A computed nanobody series against a Bacteroidota sugar fermentation stimulation protein domain

The most distinctive feature of this site was an arginine on a surface built mostly of strands, with greasy side chains and acidic ones for company. The target was the sugar fermentation stimulation protein C-terminal domain-containing protein from Bacteroidota, and the sequence shown may be only one domain of it. The binder was a nanobody, a single antibody domain that reaches its target mainly through three loops, CDR1, CDR2 and CDR3. Both chains were numbered sequentially, without antibody numbering gaps.

Target sequence: MVDIFAENDSEKCFIEVKNVTMKDGRYARFPDAVTTRGKKHLKTLMEVKKLGMRAVMLYVVQRMDVEIFVPARDIDLEYSKTLVEAYNMGVEIIPVQASVSPESIIISHKMPYKLNI

Starting nanobody: QVQLQESGGGLVQAGGSLRLSCAAAGRTSSTIAVGWFRQAPGKEREFVGTMLLAGDITYYADSVKGRFIISRDNAKNTVYLQMNSLKPEDTAVYYCAALVFTIDNNGFTEYWGQGTQVTVSS

Structure prediction before any mutation:
């Protein structure tokens, strides 16, 4: 089951959302524990790609003191391998930083990411 | 396009409670977060609190932390702001806002409600 379904006139897109809170130096890392559900969600996104639709893995990083998103390979190797597999199939990986301001509910800045660390 | 309507405002004595509602209509399936803001007369709008809908993760401004609670009812597409231990300085127009993911550009759009007045008397 995906968290979000979106569409426009030409595309259908399934979106999974994960909240990211763990800091390791300048890195934001996910998951903070082994996640069988997270792996299942990635596999669902890959099935969506096989059906010819867009699939997005949206990582919402809930801290401003980090610079780059990386999967926590040392915590959940299987999740990290599945994320690489999803990327290679065309699942779009979008890490964003969440912040608040008087003018905006969340100022979302796309973050760089690295998959093979 | 998402339409938001706040309700539940009114007059309350200091120390009292109110619950505000933010009802959403339209294409709400792409909503990532719902936030609450407030604006007192002659002042700039200020952040009150936000809920990230994946996991119901909440943030609060220091001035309301411990007194205000954000919750939601998915079946009704409604987010609530429970306001407890109200103070005269909580008097303001309260707005809800929704952050919506837009697949056209992989970006985000904000939608705002019209606001509901909360007045806290001494």
């Amino acid at each position: 089951m995906v968290d979000i379904f979106a569409e426009n006139d030409s595309e259908k897109c399934f979106i999974e959302v994960k909240n990211v809170t763990m800091k390791d130096g300048r890195y934001a890392r996910f998951p903070d524990a082994v996640t069988t559900r997270g792996k299942k969600h990635l596999k669902t996104l890959m099935e969506v790609k096989k059906l010819g639709m867009r699939a997005v893995m949206l990582y919402v990083v809930q801290r401003m003191d980090v610079e780059i998103f990386v999967p926590a390979r040392d915590i959940d190797l299987e999740y990290s391998k599945t994320l690489v597999e999803a990327y290679n199939m065309g699942v779009e990986i979008i890490p964003v930083q969440a912040s608040v301001s008087p003018e905006s509910i969340i100022i979302s800045h796309k973050m760089p990411y690295k998959l093979n660390i | 396009q998402v339409q938001l309507q706040e309700s539940g405002g009114g007059l309350v004595q200091a120390g009292g409670s109110l619950r505000l509602s933010c009802a959403a209509a339209g294409r709400t399936s792409s909503t990532i977060a719902v936030g609450w803001f407030r604006q007192a007369p002659g002042k700039e709008r200020e952040f009150v609190g936000t809920m990230l809908l994946a996991g119901d993760i909440t943030y609060y401004a220091d001035s309301v932390k411990g007194r205000f609670i954000i919750s939601r009812d998915n079946a009704k597409n409604t987010v609530y702001l429970q306001m407890n231990s109200l103070k005269p300085e909580d008097t303001a127009v309260y707005y809800c806002a929704a952050l919506v993911f837009t697949i056209d550009n992989n970006g985000f759009t904000e939608y705002w409600g019209q606001g509901t007045q909360v007045t806290v008397s001494s």

The arginine was target Arg54. In the starting model, the backbone of binder Ile103 and the side chain of binder Asn106, both in CDR3, formed hydrogen bonds with it. Binder Phe101 and Phe108 covered apolar target residues, among them Ile15, Leu58, Ile94 and Val96, while CDR1 and CDR2 reached other parts of the surface. Each variant was compared with the incumbent, the best design up to that point. The structures and the binding outcomes alike were computed; none was measured at the bench.

1. The first variant carried p.Arg27Ala in CDR1. The arginine side chain had made a hydrogen bond to the backbone of target Glu7. Predicted binding was essentially unchanged, and the starting design remained the incumbent. Ala27 made no lasting contact with the target, so the lost bond was probably worth little in this model.

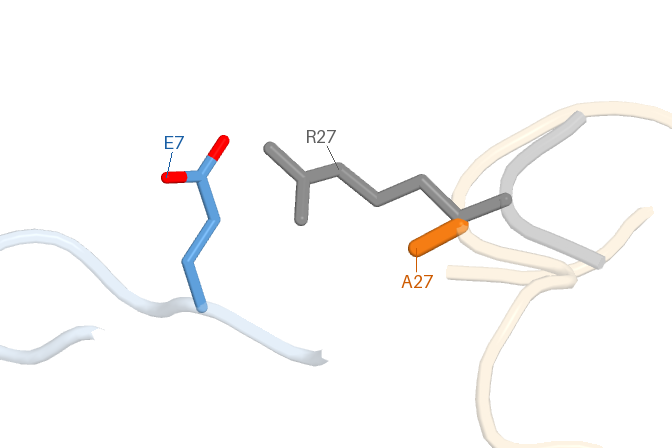
Close-up of p.Arg27Ala with target Glu7; the old side chain is gray, the new one orange and the target residue blue. Dashes in these pictures mark polar contacts in a single prediction; some don't hold up in repeat predictions, and the text doesn't count them.

2. The next variant combined p.Val34Ile + p.Gly35Arg + p.Tyr59Asn. Val34 and Gly35, in CDR1, had only grazed target Ile105, whereas Tyr59, in CDR2, had packed against target Gln62. The modelled interface neither improved nor deteriorated noticeably, and the incumbent stayed. Arg35 gained a hydrogen bond to the backbone of target Ser99 and packed on Ile107, but Ile34 lost touch and Asn59 merely grazed Gln62. Binder Ala54 also lost its backbone hydrogen bond to target Asn19. Gains and losses may have cancelled out.

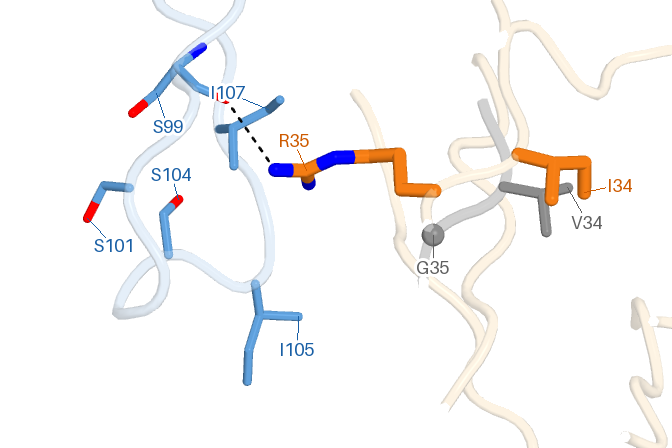
Close-up of p.Gly35Arg and p.Val34Ile with target Ser99, Ser101, Ser104, Ile105 and Ile107.

3. Then came p.Ala97Ser, at a CDR3 position whose alanine had no steady contact with the target. The variant was predicted to bind about as well as the incumbent, which was kept. Ser97 did no more than brush target Ile105. With so little contact before or after, there was probably little for the substitution to alter.

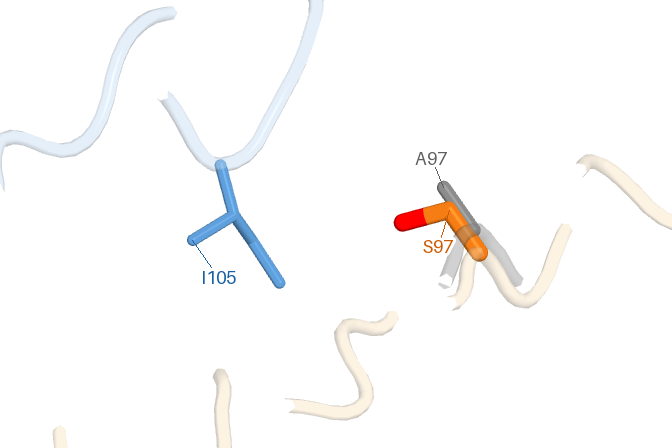
Close-up of p.Ala97Ser with target Ile105.

4. This variant joined p.Ile32Asn + p.Ala97Val + p.Phe101Tyr. Ile32 in CDR1 had packed on target Leu58, Ala97 had made no steady contact, and Phe101 in CDR3 had packed on target Ile15 and Ile94. The combination was predicted to diminish binding severely, and the incumbent was retained. The model found no placement reliable enough for reading new contacts. Asparagine and tyrosine both added polarity where the old side chains had met apolar residues, a plausible cost, although the three substitutions could not be separated.

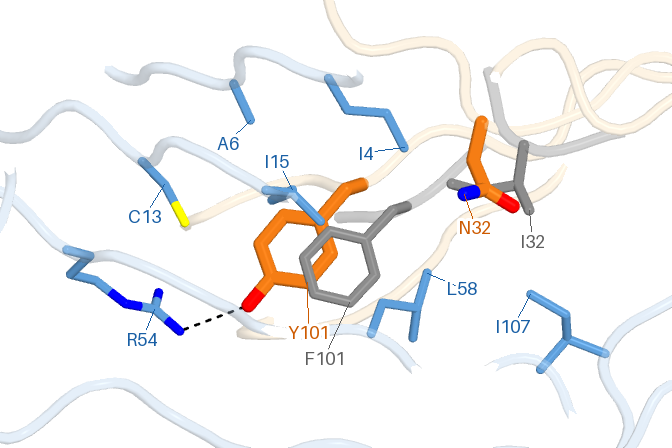
Close-up of p.Phe101Tyr and p.Ile32Asn with target Ile4, Ala6, Cys13, Ile15, Arg54, Leu58 and Ile107.

5. In CDR2, p.Ile57Met replaced an isoleucine that had lightly touched target Asn19 and Gln62. Predicted binding held level, so the incumbent did not change. Met57 touched the same two residues just as lightly. One flexible apolar side chain had probably stood in for another without adding much contact.

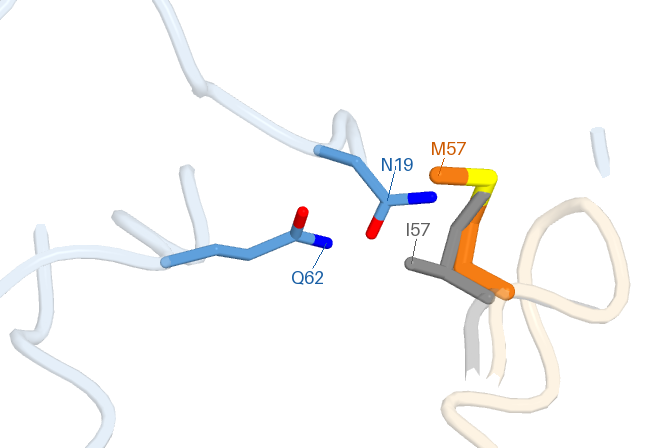
Close-up of p.Ile57Met with target Asn19 and Gln62.

6. Three substitutions came together here: p.Ile57Tyr + p.Leu99Ile + p.Asp104Glu. Ile57 had grazed target Asn19 and Gln62, Leu99 in CDR3 had packed on target Ile106, and Asp104 had formed a hydrogen bond to target Asn8. The variant was predicted to boost binding, and it became the incumbent. Tyr57 now packed on Asn19 and Gln62, Ile99 packed on Ile105 instead, and Glu104 kept the bond to Asn8 while also packing on it. The longer glutamate may have helped with that extra contact, but the trio gave no way to assign the credit.

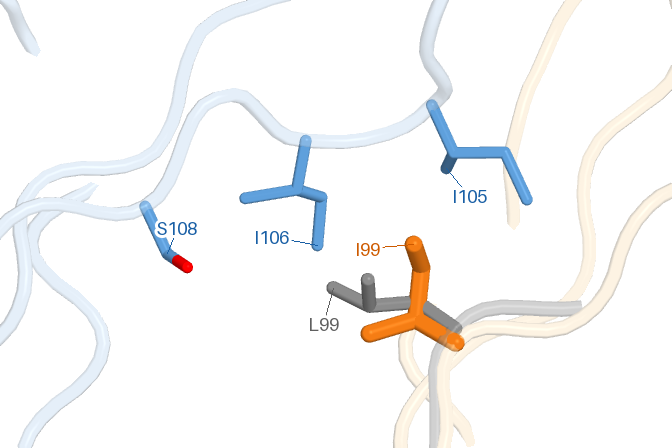
Close-up of p.Leu99Ile with target Ile105, Ile106 and Ser108.

7. The following variant, p.Tyr57Ile, tested position 57 by itself in the new background, where the tyrosine had packed on target Asn19 and Gln62. Predicted binding stayed about the same, and Tyr57 was kept with the incumbent. Ile57 again only grazed those two residues. Elsewhere, binder Arg27 regained its hydrogen bond to the backbone of target Glu7, which may have offset the thinner packing. Tyr57 alone therefore did not account for the preceding gain.

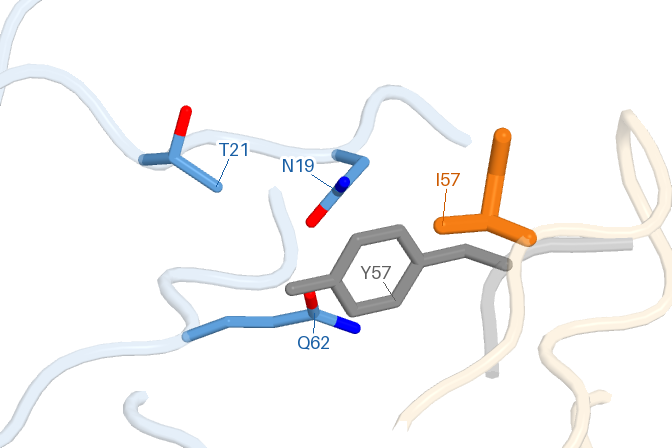
Close-up of p.Tyr57Ile with target Asn19, Thr21 and Gln62.

8. CDR1 was altered next, by p.Ser29Leu. Ser29 had made two hydrogen bonds with the backbone of target Phe5, one from its side chain and one from its own backbone. The modelled interface deteriorated drastically, and the substitution was not carried forward. No dependable pose emerged, so the leucine's contacts could not be described. Its side chain has no polar group to replace the serine hydroxyl, which may have contributed.

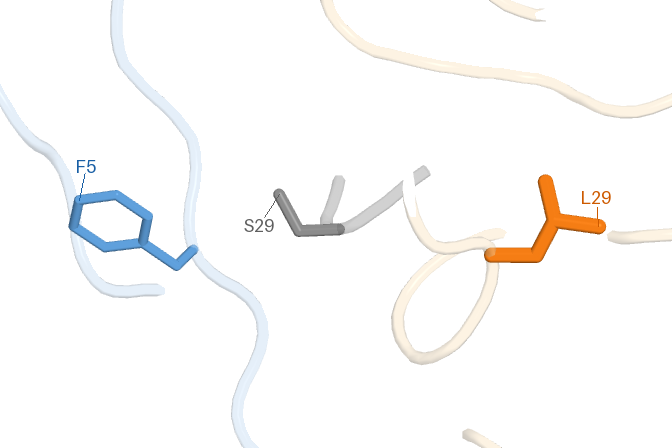
Close-up of p.Ser29Leu, laid onto the earlier design's pose, with target Phe5.

9. p.Phe101Tyr was now tried alone. The phenylalanine had packed on target Ile15 and Ile94. This variant was predicted to diminish binding, and the incumbent stood. Tyr101 packed on Ala6 and Ile15 but no longer on Ile94, and binder Tyr57 lost its packing on Gln62. The added hydroxyl probably suited this apolar patch less well than a plain aromatic ring.

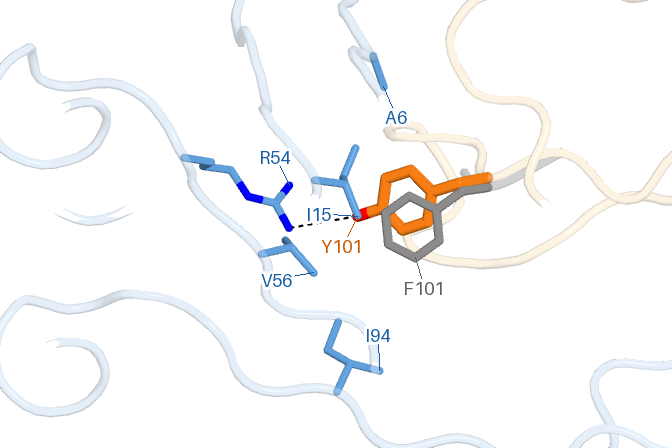
Close-up of p.Phe101Tyr with target Ala6, Ile15, Arg54, Val56 and Ile94.

10. The next combination was p.Ser29Arg + p.Leu52Ile + p.Ala54Val. Ser29 had its two hydrogen bonds with the backbone of target Phe5; in CDR2, Leu52 had packed on target Asn19 and Val60, and Ala54 on Val17. The modelled interface deteriorated, leaving the incumbent in place. Arg29 packed on Phe5, and Val54 gained contacts with Asp3 and Ile4 plus a backbone hydrogen bond to Asn19, but Ile52 only skimmed its neighbours. That weaker contact at position 52 may have mattered, though nothing here isolated it.

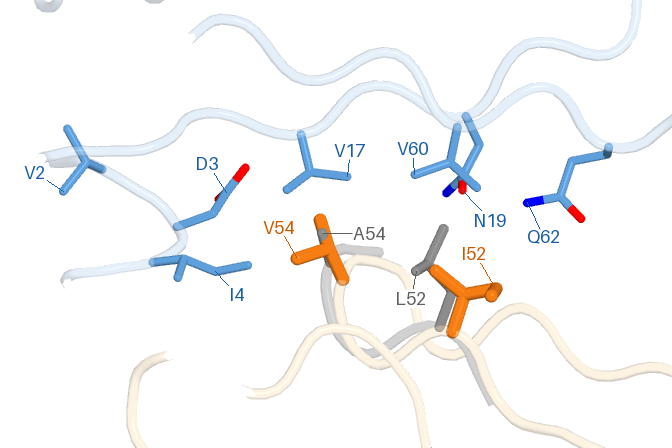
Close-up of p.Ala54Val and p.Leu52Ile with target Val2, Asp3, Ile4, Val17, Asn19, Val60 and Gln62.

11. At the same CDR2 position, p.Leu52Phe replaced the leucine that had packed on target Asn19 and Val60. The variant was predicted to boost binding and took over as the incumbent. Phe52 packed on Val60, Gln62 and Ala98. Several CDR1 contacts fell away, including that of binder Ile32 with target Ile4, yet the prediction still favoured the change. The larger aromatic side chain probably offered more surface to this mostly apolar area.

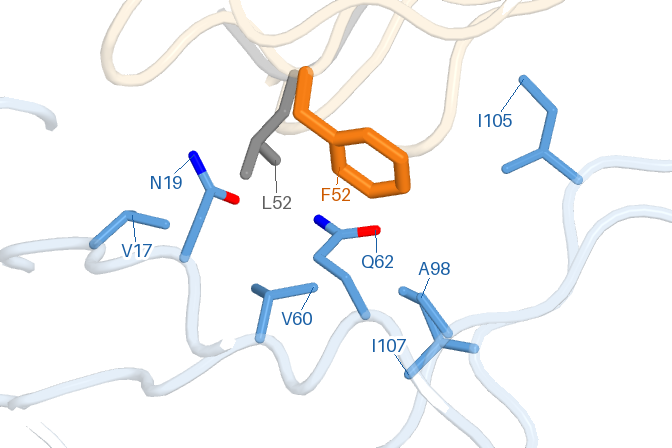
Close-up of p.Leu52Phe with target Val17, Asn19, Val60, Gln62, Ala98, Ile105 and Ile107.

12. CDR3 was revisited with p.Ile103Glu. Ile103 had packed on target Ala6, Glu7 and Cys13, while its backbone held a hydrogen bond to Arg54. Binding was predicted to fall steeply, and the incumbent remained. The model offered no trustworthy pose for Glu103. A negative charge placed near acidic Glu7 and the small Ala6 and Cys13 was a likely problem.

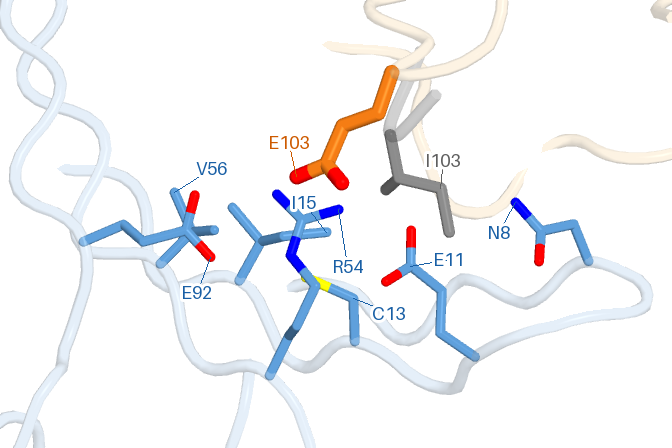
Close-up of p.Ile103Glu, laid onto the earlier design's pose, with target Asn8, Glu11, Cys13, Ile15, Arg54, Val56 and Glu92.

13. The next variant carried p.Tyr59Gln in CDR2, where the tyrosine had by now only a light touch on target Gln62. The modelled interface improved, and this design became the incumbent. Gln59 formed a hydrogen bond to Gln62, and binder Phe52 additionally packed on target Ile107. A polar amide facing another polar amide was probably the better match.

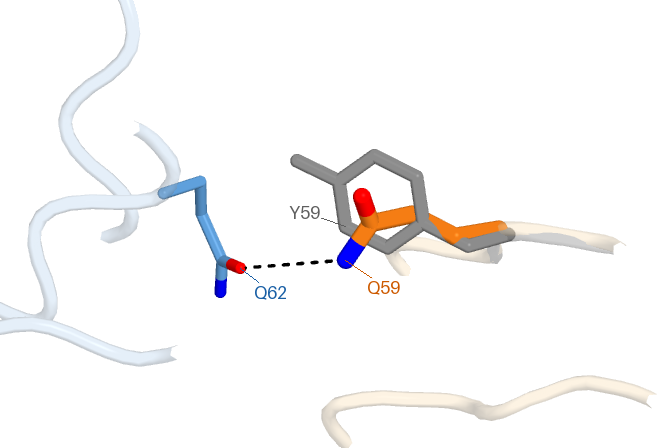
Close-up of p.Tyr59Gln with target Gln62.

14. p.Ser29Tyr returned to CDR1. Ser29 had kept its side-chain hydrogen bond to the backbone of target Phe5. Predicted binding was much as before, so the incumbent kept its serine. Tyr29 lost that bond but packed on Phe5; contact between the two aromatic side chains may have made up the difference.

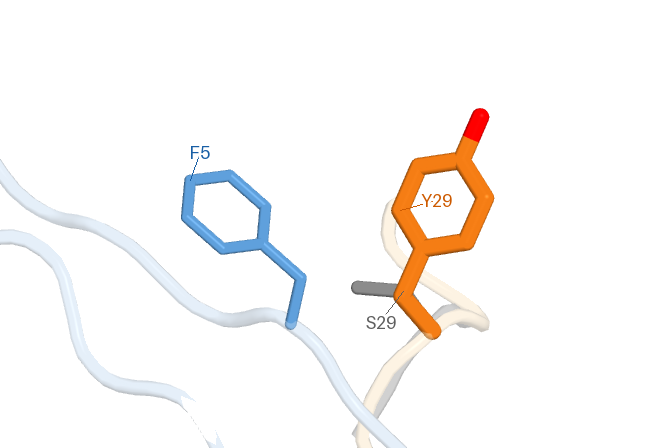
Close-up of p.Ser29Tyr with target Phe5.

15. This variant combined p.Tyr57Ile + p.Ile103Leu + p.Glu104Arg. Tyr57 had packed on target Asn19, Thr21 and Gln62; Ile103 on Ala6, Glu7, Glu11 and Cys13; and Glu104 had bonded to and packed on Asn8. It was predicted to diminish binding severely, and the incumbent was unchanged. Ile57 kept only Asn19, Leu103 lost Glu11 but kept its backbone bond to Arg54, and Arg104 scarcely met Asn8. Losing the Asn8 hydrogen bond was a possible cause, but the substitutions were not separated.

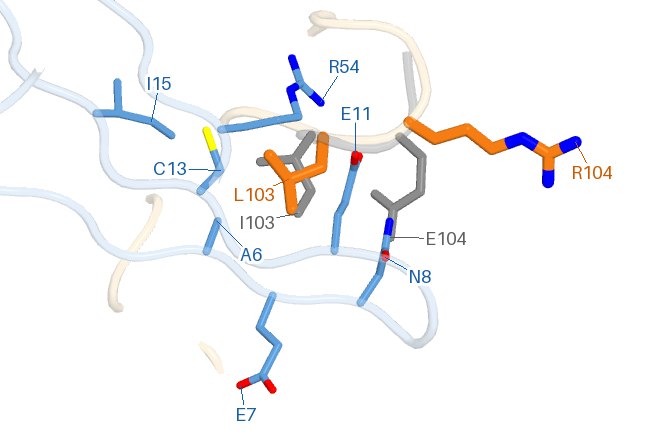
Close-up of p.Ile103Leu and p.Glu104Arg with target Ala6, Glu7, Asn8, Glu11, Cys13, Ile15 and Arg54.

16. Here p.Arg27Val + p.Val34Ile + p.Ile103Met were tried together. Arg27 had bonded to the backbone of target Glu7, Val34 had grazed Ile105, and Ile103 had its packing and its backbone bond to Arg54. The modelled interface deteriorated, and the incumbent was held. Val27 made no steady contact, Ile34 still grazed Ile105, and Met103 kept the old contacts and added Asn8. Binder Glu104, however, lost both its hydrogen bond to Asn8 and its packing there, which may explain part of the decline.

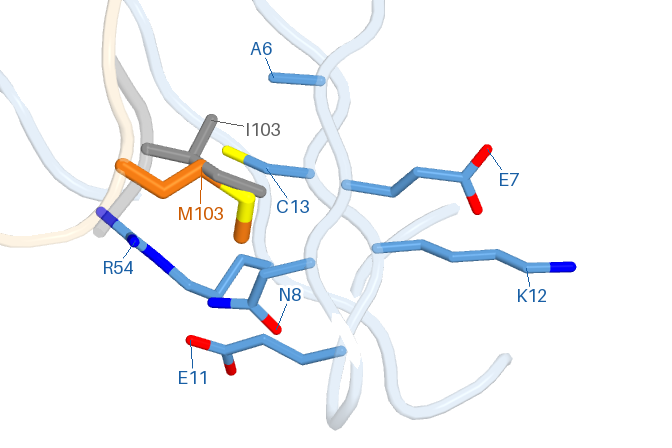
Close-up of p.Ile103Met with target Ala6, Glu7, Asn8, Glu11, Lys12, Cys13 and Arg54.

17. p.Phe108Glu changed a CDR3 phenylalanine that had packed on target Leu58, Val96 and Ile107. The variant was predicted to diminish binding, and Phe108 stayed in the incumbent. Glu108 packed on Ile106, Ile107 and Ser108 and made a hydrogen bond to the backbone of Ile107. That bond probably did not repay the cost of setting a charge against so apolar a surface.

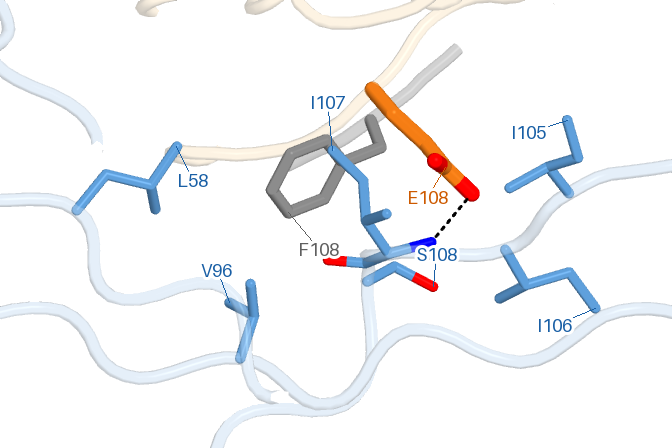
Close-up of p.Phe108Glu with target Leu58, Val96, Ile105, Ile106, Ile107 and Ser108.

18. The next variant held p.Ser29Met + p.Ala54Lys + p.Glu110His. Ser29 had bonded to the backbone of target Phe5; Ala54 had packed on Val17, with a backbone bond to Asn19; and Glu110, in CDR3, had packed on Ser104 and bonded to the backbone of Ile105. Predicted binding dropped sharply, and the incumbent stayed. Met29 only brushed Ile4 and Phe5, while His110 kept its bond to Ile105 but left Ser104. Lys54 formed a salt bridge with Glu16 yet sat close to Lys18, where like charges may have worked against it. The separate effects remained unknown.

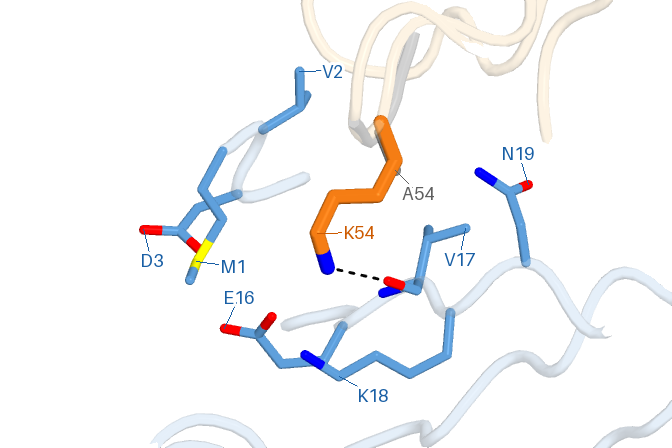
Close-up of p.Ala54Lys with target Met1, Val2, Asp3, Glu16, Val17, Lys18 and Asn19.

19. Another triple followed: p.Ser30Thr + p.Phe52Val + p.Ile103Ala. Ser30 in CDR1 had grazed target Ile4 and Ala6; Phe52 had packed on Val60, Gln62, Ala98 and Ile107; and Ile103 had covered Ala6, Glu7, Glu11 and Cys13. The modelled interface deteriorated drastically, so the incumbent was kept. Thr30 packed on Ile4 and Ala6, but Val52 made only light contacts and Ala103 packed on Cys13 alone, although its backbone still bonded to Arg54. Two smaller side chains probably left too little packing, in shares that could not be divided.

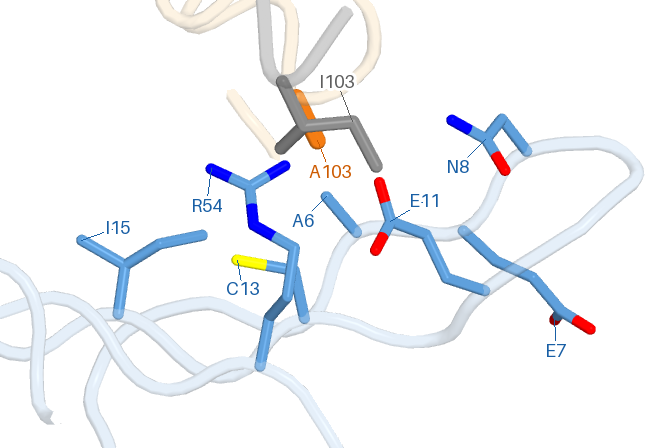
Close-up of p.Ile103Ala with target Ala6, Glu7, Asn8, Glu11, Cys13, Ile15 and Arg54.

The overall best was thus the variant with p.Tyr59Gln, which also carried p.Leu52Phe, p.Ile57Tyr, p.Leu99Ile and p.Asp104Glu. Its predicted binding was far better than that of the starting design.

Final nanobody: QVQLQESGGGLVQAGGSLRLSCAAAGRTSSTIAVGWFRQAPGKEREFVGTMFLAGDYTQYADSVKGRFIISRDNAKNTVYLQMNSLKPEDTAVYYCAAIVFTIENNGFTEYWGQGTQVTVSS

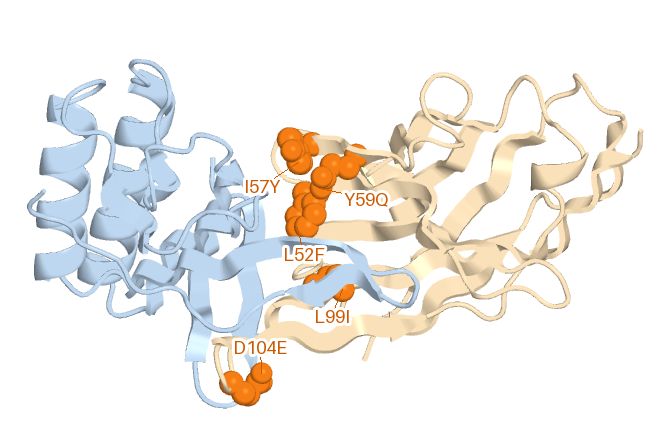
The whole final complex, with the target in pale blue, the binder in pale orange and the side chains that differ from the start as orange spheres.

What did this target want from a binder? The predictions favoured an apolar core in CDR3. At position 103 they favoured isoleucine: glutamate alone was strongly disfavoured, while leucine, methionine and alanine appeared only in losing combinations. The backbone bond to target Arg54 survived with all three, so it was not enough by itself. Position 101 favoured phenylalanine over tyrosine, and position 108 favoured phenylalanine over glutamate. Asn106, which bonded to Arg54 and Glu92, was never varied, so its importance remained untested.

In CDR2, the predictions favoured a broad aromatic side chain at position 52 and glutamine at 59, opposite target Gln62. Position 57 was more forgiving, since tyrosine and isoleucine scored alike when exchanged alone. Alanine was retained at 54, though valine and lysine were tried only in company. Glu104 suited target Asn8 in the model, but its share of the gain, like that of Ile99, was never isolated.

In CDR1, serine or tyrosine was acceptable at position 29 and leucine was not, while Arg27 looked dispensable in the starting design. On balance, the predictions favoured filling the apolar patches with well-sized greasy side chains, meeting Gln62 and Asn8 with polar ones, and avoiding acidic side chains at positions 103 and 108.